Mutating a nanobody against 8-oxo-dGTP diphosphatase

Our target is 8-oxo-dGTP diphosphatase from Thermoactinomycetaceae: MKKPYKIAAKAIIFEGDRVLVLRKSKAERSAKDTHGWDFPGGGLEPSEPLMDALYREVKEETGLQIKVVGPAYIYDDIQDEKHLIIIKFACQNPVGEVKLSAEHDNFYWTELGELDQAPYPEWMKEEIRRAHRIYMQ

Our starting binder is a nanobody: QVQLVESGGGLVQAGGSLRLSCAASGFTFSERNMYWYRQAPGKEREWVAAIFSSRDDTEYADSVKGRFTISRDNAKNTVYLQMNSLKPEDTAVYYCYVFAGGKYWGQGTQVTVSA

A model of the two together, with the target as the first chain:
């Protein structure tokens, strides 16, 4: 048996010296992720181009339009039903006011100078730092 | 100039409670996230709790979750840490912290929890 591959795209969105971080609603948190820190994004629909999926998911979840700078991080998550590949993009120039969908109950524009002391997990801080290097190129 | 002044520390028996305060000045308090850290003798300073400027959203280190509550009063420019069910392991100097164009720490207040 072969698990289907699924692809998700996530946006690490910068505006000046700030980065957007979301918090999943309690309904969206799992027992293994009680803190709910997240980036906007989600899965591709069938026959959907990767970048279209990213723009669509960011708009749906945050109301923002964004410009992609480039890919910053790729990893996979092999689950019982699927092999999920997640691609995270450095993004810039957000347009609009943040309007969250039901999947998230809060958002934070975090100053990069504050990042070391922020309560985000180390993997998220590392991904932000990696994306920031792409953003600055 | 940014100033953070902690108070409310002291000696308390295990199972007891204390309420720490951090009076802040020199920045727009309501727009900044506020943090509590602590440092036990011979250990690195560790994060304890955070309260975000928006919606009073809060986050806690696993070691204090359910026992400690961070809160803020924007009218008084003060952040609080209510510490309940205290354990000897909570013995430390407690520091208030803010990022406001730079990193600023208070002088700390000693909390000592006896068995």
């Amino acid at each position: 048996m072969k698990k289907p591959y699924k692809i998700a795209a996530k946006a690490i969105i910068f505006e000046g010296d700030r980065v957007l971080v979301l918090r999943k609603s309690k309904a969206e948190r799992s027992a293994k992720d009680t803190h709910g820190w997240d980036f906007p994004g989600g899965g591709l629909e069938p026959s959907e181009p990767l970048m279209d999926a990213l723009y669509r998911e960011v708009k749906e979840e945050t109301g923002l339009q964004i410009k992609v700078v480039g890919p910053a991080y790729i990893y996979d998550d092999i689950q019982d039903e699927k092999h999920l590949i997640i691609i995270k993009f450095a993004c810039q120039n957000p347009v609009g006011e943040v309007k969250l969908s039901a999947e998230h109950d809060n958002f934070y524009w975090t100053e990069l100078g504050e990042l070391d002391q922020a309560p985000y997990p180390e993997w998220m801080k590392e991904e932000i730092r990696r994306a920031h290097r792409i953003y600055m190129q | 100039q940014v100033q953070l002044v902690e108070s409310g520390g002291g000696l308390v028996q295990a199972g007891g409670s204390l309420r720490l305060s951090c009076a802040a000045s020199g920045f727009t308090f309501s727009e900044r996230n506020m943090y509590w850290y602590r440092q036990a003798p011979g250990k690195e300073r560790e994060w304890v709790a955070a309260i975000f400027s928006s919606r009073d959203d809060t986050e806690y280190a696993d070691s204090v979750k359910g026992r400690f509550t961070i809160s803020r009063d924007n009218a008084k420019n003060t952040v609080y840490l209510q510490m309940n069910s205290l354990k000897p392991e909570d013995t430390a100097v407690y520091y208030c912290y803010v990022f406001a164009g730079g990193k600023y720490w208070g002088q700390g207040t000693q909390v000592t929890v006896s068995a």

Let's look at the site, numbering each chain sequentially rather than by an antibody scheme. On one side, the target offers E111 and a helix carrying G113, E114, D116 and Q117, which meet the binder's CDR1 and CDR3 loops. On the other, CDR2 faces the target's strand residues R23 and D105 through Y108, and its loop residues H35, W37 and P119.

Every structure here is computed rather than measured, as is every judgment that binding rises, falls or holds. Each trial mutates the best binder so far, which we'll call the template.

1. We begin with E to A at position 59 and F to Y at position 99. On this prediction, the pair would make binding stronger. Alanine gives up a salt bridge to target R23 and a hydrogen bond to target H35, while tyrosine lies against target E111, G113 and E114 just as phenylalanine does. These contacts don't explain the gain, and we can't credit either mutation alone. Both enter the template.

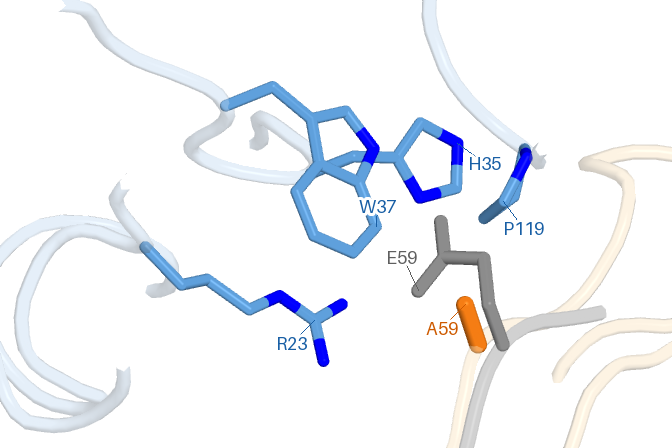
E to A at position 59 beside target R23, H35, W37 and P119, with the old side chain gray, the new one orange and target residues blue. Here and below, any dashes link polar atoms that lie close in one sampled model; the description keeps to bonds found in a majority of the models.

2. Next come R to L at position 55 and K to N at position 103. By the model's reckoning, this variant binds more strongly than the template. Arginine's hydrogen bond to the target's D105 backbone goes, as does lysine's salt bridge to target D116. But binder Y35 now meets target A118, and binder S54 gains a backbone hydrogen bond to target N106 and contact with Y108, which may outweigh the losses. We keep both mutations.

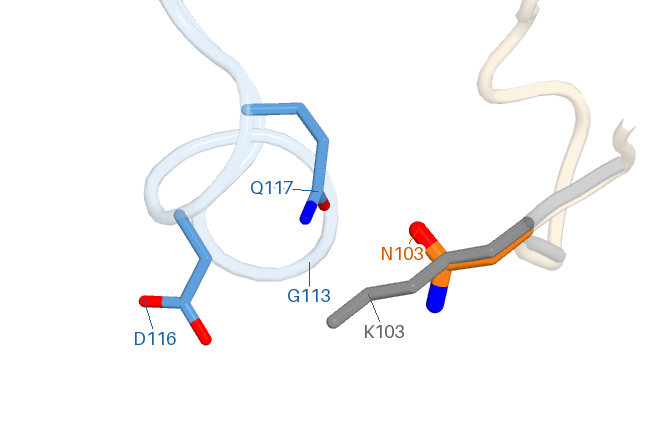
K to N at position 103, with target G113, D116 and Q117.

3. Now take N to T at position 33 and Y to H at position 97. If these go ahead, the template is expected to remain by far the better binder. The hydrogen bonds from these positions to target E114 and Q117 disappear, and binder S54 loses its hold on target N106 and Y108. Loosening both sides of the site could explain the drop.

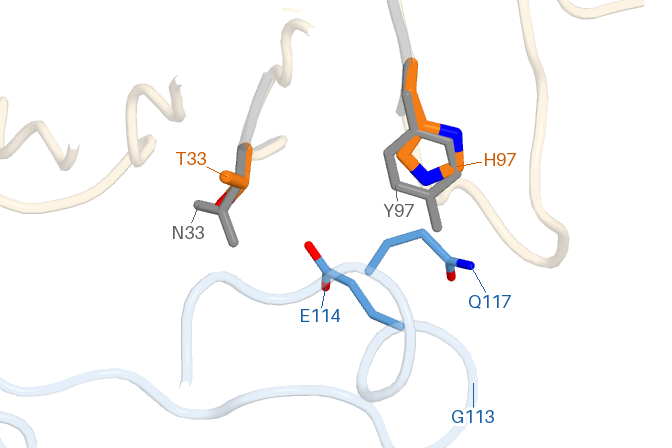
N to T at position 33 and Y to H at position 97, with target E114 and Q117.

4. We try L to F at position 55 and Y to F at position 97. Predicted binding holds. Binder F55 spreads over target N106, F107 and Y108, but position 97 loses its hydrogen bond to target Q117, and binder S54 its bonds to target N106. Gains and losses may cancel, and the template stays.

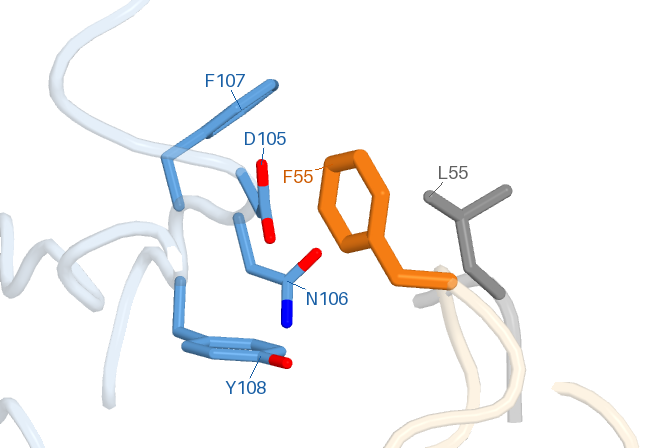
L to F at position 55, with target D105 through Y108.

5. Here we make S to R at position 54, and in the model the change seems to help. Both residues hydrogen-bond to target N106 through backbone and side chain. Serine, though, rests against target Y108, whereas arginine lies against F107, perhaps a better fit for its long side chain. R54 joins the template.

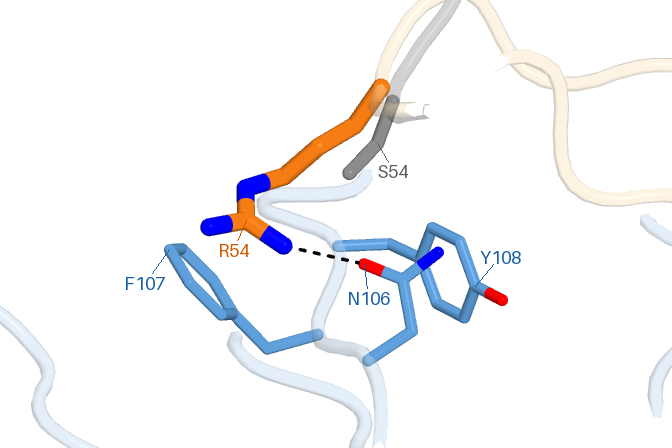
S to R at position 54, with target N106, F107 and Y108.

6. What about N to H at position 103? On this prediction, binding would be about the same. Asparagine only grazes target G113 and Q117, while histidine hydrogen-bonds to Q117. That bond may merely replace one to water, and we keep asparagine.

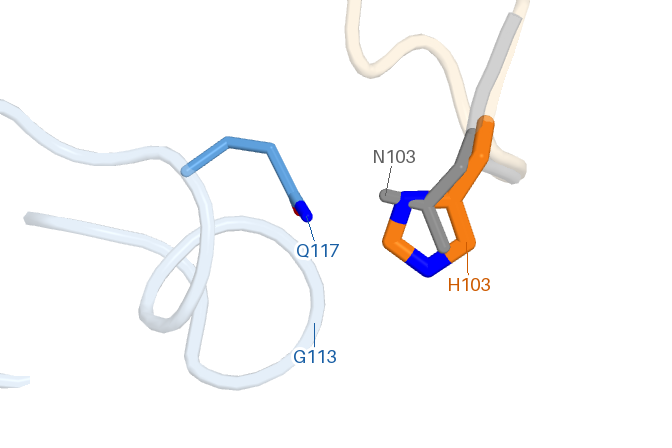
N to H at position 103, with target G113 and Q117.

7. Next is R to I at position 54. By the model's reckoning, this is a weaker binder than the template. The backbone hydrogen bond to target N106 survives, but the side-chain bond and the contact with target F107 are lost. Isoleucine, short and nonpolar, apparently can't do either job.

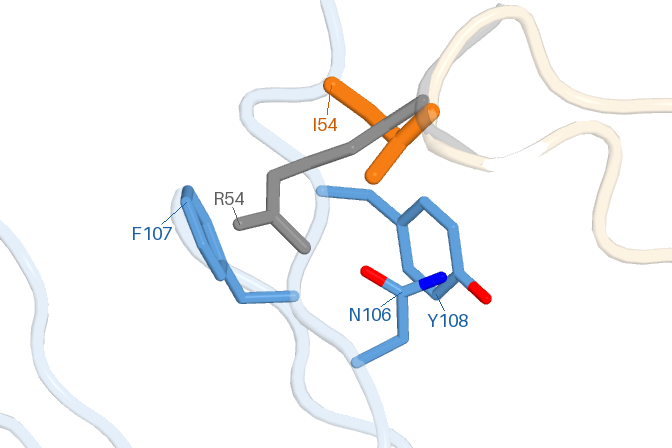
R to I at position 54, with target N106, F107 and Y108.

8. We pair R to S at position 54 with L to H at position 55. If we go ahead, the template is predicted to be the better binder. Histidine touches target N106 as leucine does, but serine loses the hydrogen bonds to N106 and only brushes target F107 and Y108. Given trial 5, removing arginine probably contributes.

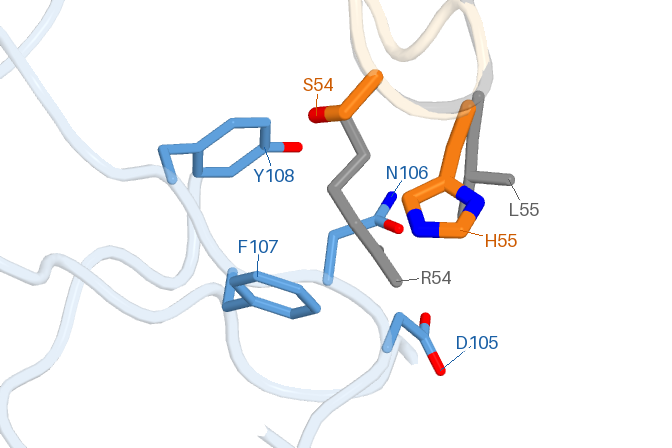
R to S at position 54 and L to H at position 55, with target D105 through Y108.

9. With L to N at position 55, computed binding holds. Asparagine makes less contact with target N106 than leucine does, while binder R54 settles against that residue, possibly compensating. Leucine stays in the template.

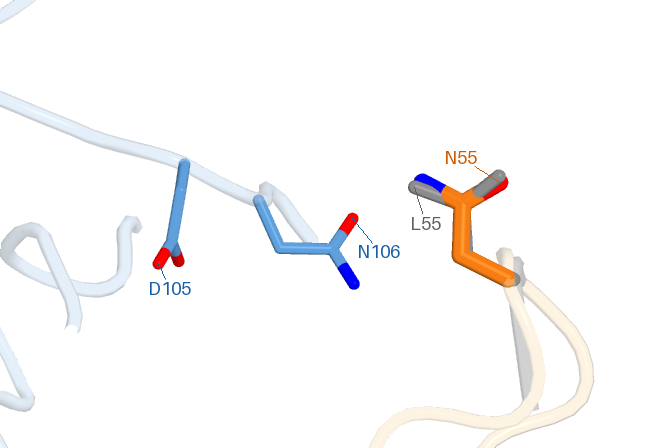
L to N at position 55, with target D105 and N106.

10. Now consider T to D at position 58 and Y to N at position 99. In the model, the pair seems to hurt badly. In the template, the backbone of T58 hydrogen-bonds to target R23, and Y99 covers target E111, G113 and E114. The variant can't be placed reliably on the target, so we have no new contacts to compare.

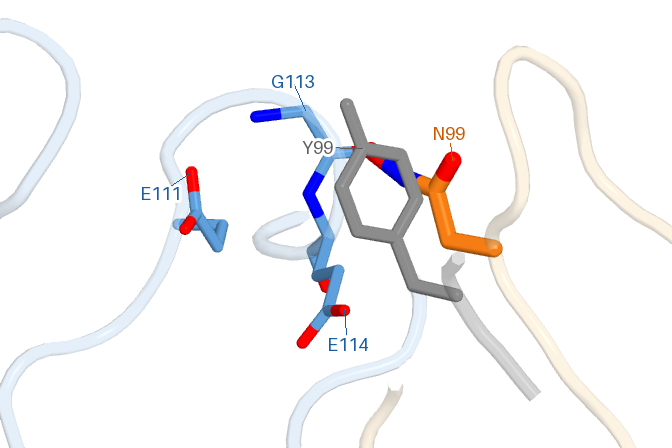
Y to N at position 99, with target E111, G113 and E114.

11. We turn to D to I at position 57. On this prediction, it would make binding much weaker. Aspartate forms a salt bridge with target R23 and hydrogen bonds with N106 and Y108. Isoleucine just leans on N106, and binder R54 loses its backbone bond there. Removing a negative charge near target D105 apparently can't repay the loss of this polar network.

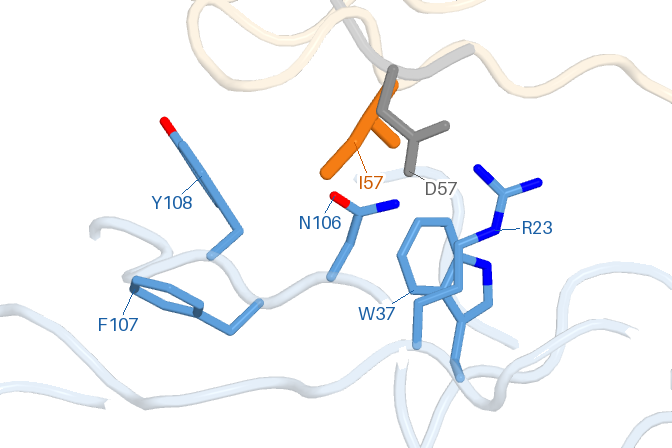
D to I at position 57, with target R23, N106 and Y108.

12. Take Y to Q at position 99. By the model's reckoning, this variant binds far more weakly than the template. No trustworthy pose emerges, so we can only infer why. Target G113 has no side chain, and a flat ring probably covers that patch beside E111 and E114 better than a flexible amide can.

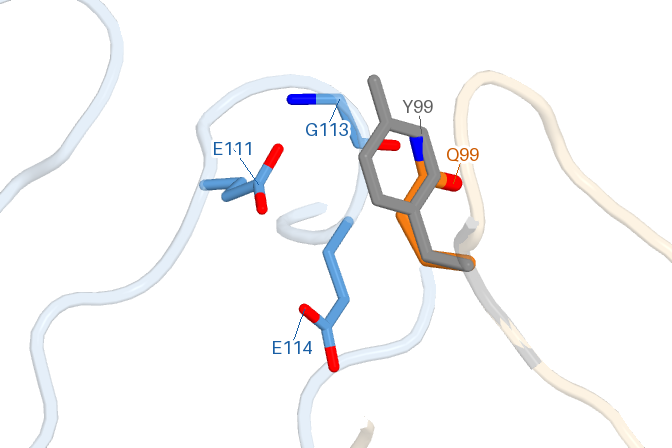
Y to Q at position 99, laid onto the template's pose, with target E111, G113 and E114.

13. Next come F to L at position 52 and R to Y at position 54. If these go ahead, the template is expected to bind far better than the variant. Leucine keeps phenylalanine's contacts with target W37 and Y108 but misses P119. Tyrosine lies along target N106, F107 and Y108 without arginine's hydrogen bonds. Either loss could matter.

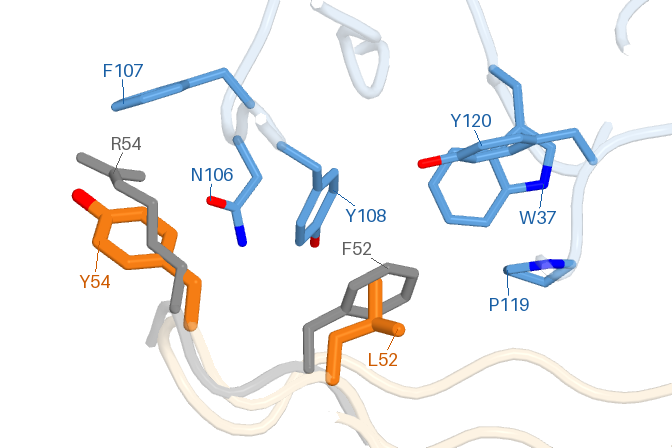
F to L at position 52 and R to Y at position 54, with target W37, N106, Y108 and P119.

14. We combine R to V at position 54 with D to F at position 57. Predicted binding worsens sharply, and the variant's position on the target is uncertain. Neither new side chain can hydrogen-bond or carry a charge, so the template's polar links to target R23, N106 and Y108 are presumably missed.

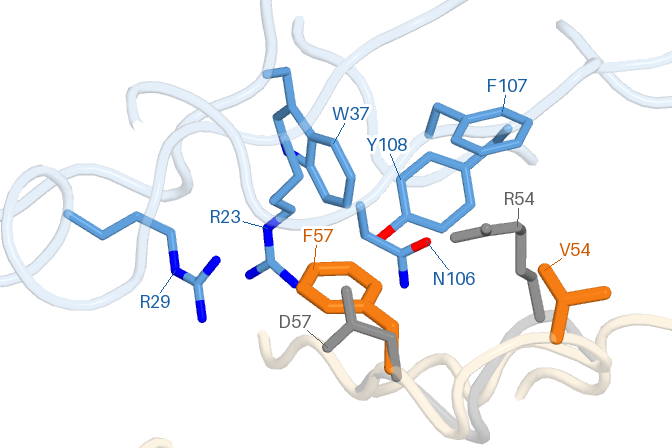
R to V at position 54 and D to F at position 57, laid onto the template's pose, with target R23, N106 and Y108.

15. Here we have F to V at position 52 and Y to N at position 97. The changes seem to hurt modelled binding greatly. Valine no longer reaches target W37. Asparagine still hydrogen-bonds to target Q117 but lacks the ring's packing, and binder Y37 also lets go of Q117. New bonds to that glutamine from binder W47 and N103 apparently can't make up for two missing rings.

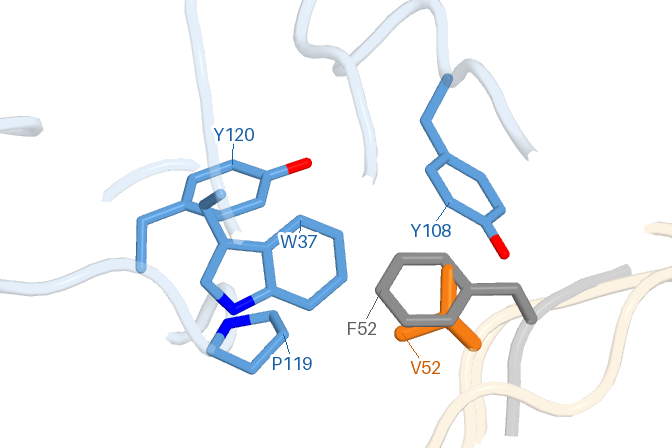
F to V at position 52, with target W37, Y108 and P119.

16. Now try D to W at position 57 and T to W at position 58. On this prediction, binding would be much weaker. Binder W57 touches target R23, W37 and N106 through Y108, but aspartate's salt bridge and hydrogen bonds vanish, as does position 58's backbone bond to R23. Broad contact seems a poor substitute for matched polar groups here.

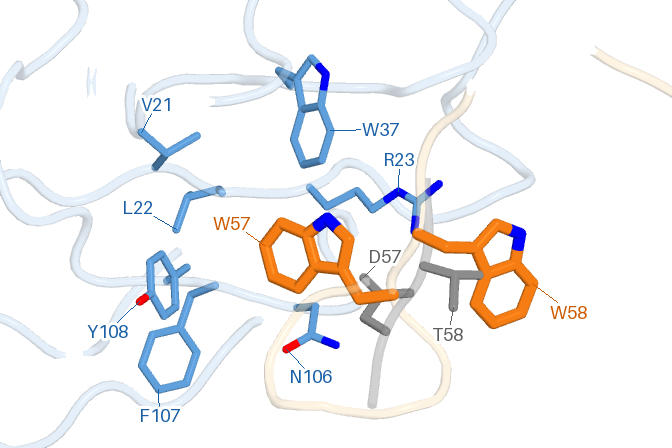
D to W at position 57 and T to W at position 58, with target R23, W37 and Y108.

17. We make Y to F at position 97 by itself. By the model's reckoning, the variant binds about as well as the template. The ring still rests on target Q117, suggesting that the lost hydrogen bond from the hydroxyl adds little. The template keeps tyrosine.

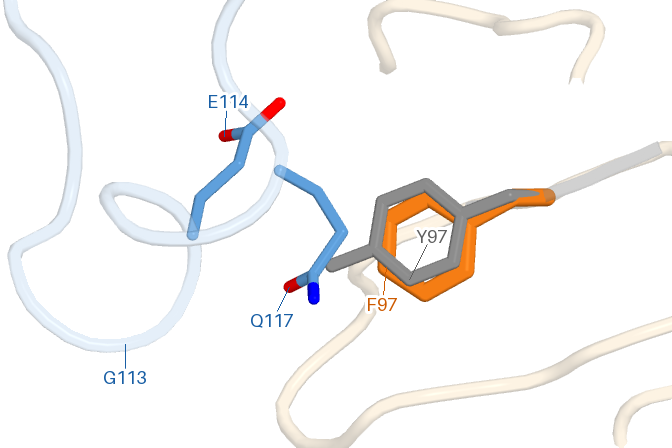
Y to F at position 97, with target G113, E114 and Q117.

18. Consider N to F at position 33 and Y to D at position 97. If they go ahead, the template is predicted to be much the better binder. Position 33 trades its hydrogen bond to target E114 for contact with W37, Y108 and P119, while aspartate bonds to target Q117 without packing against it. The binder shifts, separating its Y37 from target Q117 and its F52 from target P119, which plausibly adds to the cost.

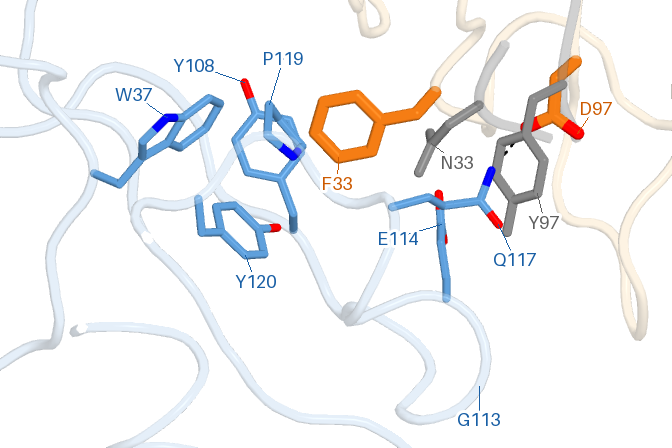
N to F at position 33 and Y to D at position 97, with target W37, Y108, E114, Q117 and P119.

The best design overall is therefore the one from trial 5: QVQLVESGGGLVQAGGSLRLSCAASGFTFSERNMYWYRQAPGKEREWVAAIFSRLDDTAYADSVKGRFTISRDNAKNTVYLQMNSLKPEDTAVYYCYVYAGGNYWGQGTQVTVSA

It carries A59, Y99, L55, N103 and R54, and is predicted to bind far more strongly than the starting nanobody.

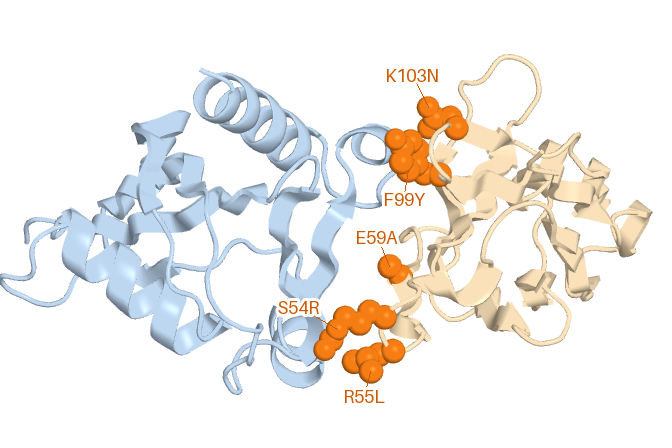
The whole final complex, with the target pale blue, the binder pale orange and side chains that differ from the start as orange spheres.

So what does this target want? Along its strands, the predictions favor specific polar partners: aspartate at binder position 57 for target R23, N106 and Y108, and arginine at 54 for target N106 and F107.

Elsewhere they favor aromatic rings: binder Y99 over target G113, tyrosine or phenylalanine at 97 against target Q117, and probably F52 against target W37, Y108 and P119. The best design also keeps R32 paired with target E111, N33 and Y35 bonded to target E114, and the T58 backbone bonded to target R23. Remember, though, that positions 33, 52 and 58 change only in pairs of mutations, and 32 and 35 go untested.

Binder positions 55 and 103 look more forgiving, and the starting salt bridges from 59 and 103 appear dispensable. What the predictions tell us to avoid is trading the rings for smaller side chains, or the polar network at 54 and 57 for hydrophobic bulk.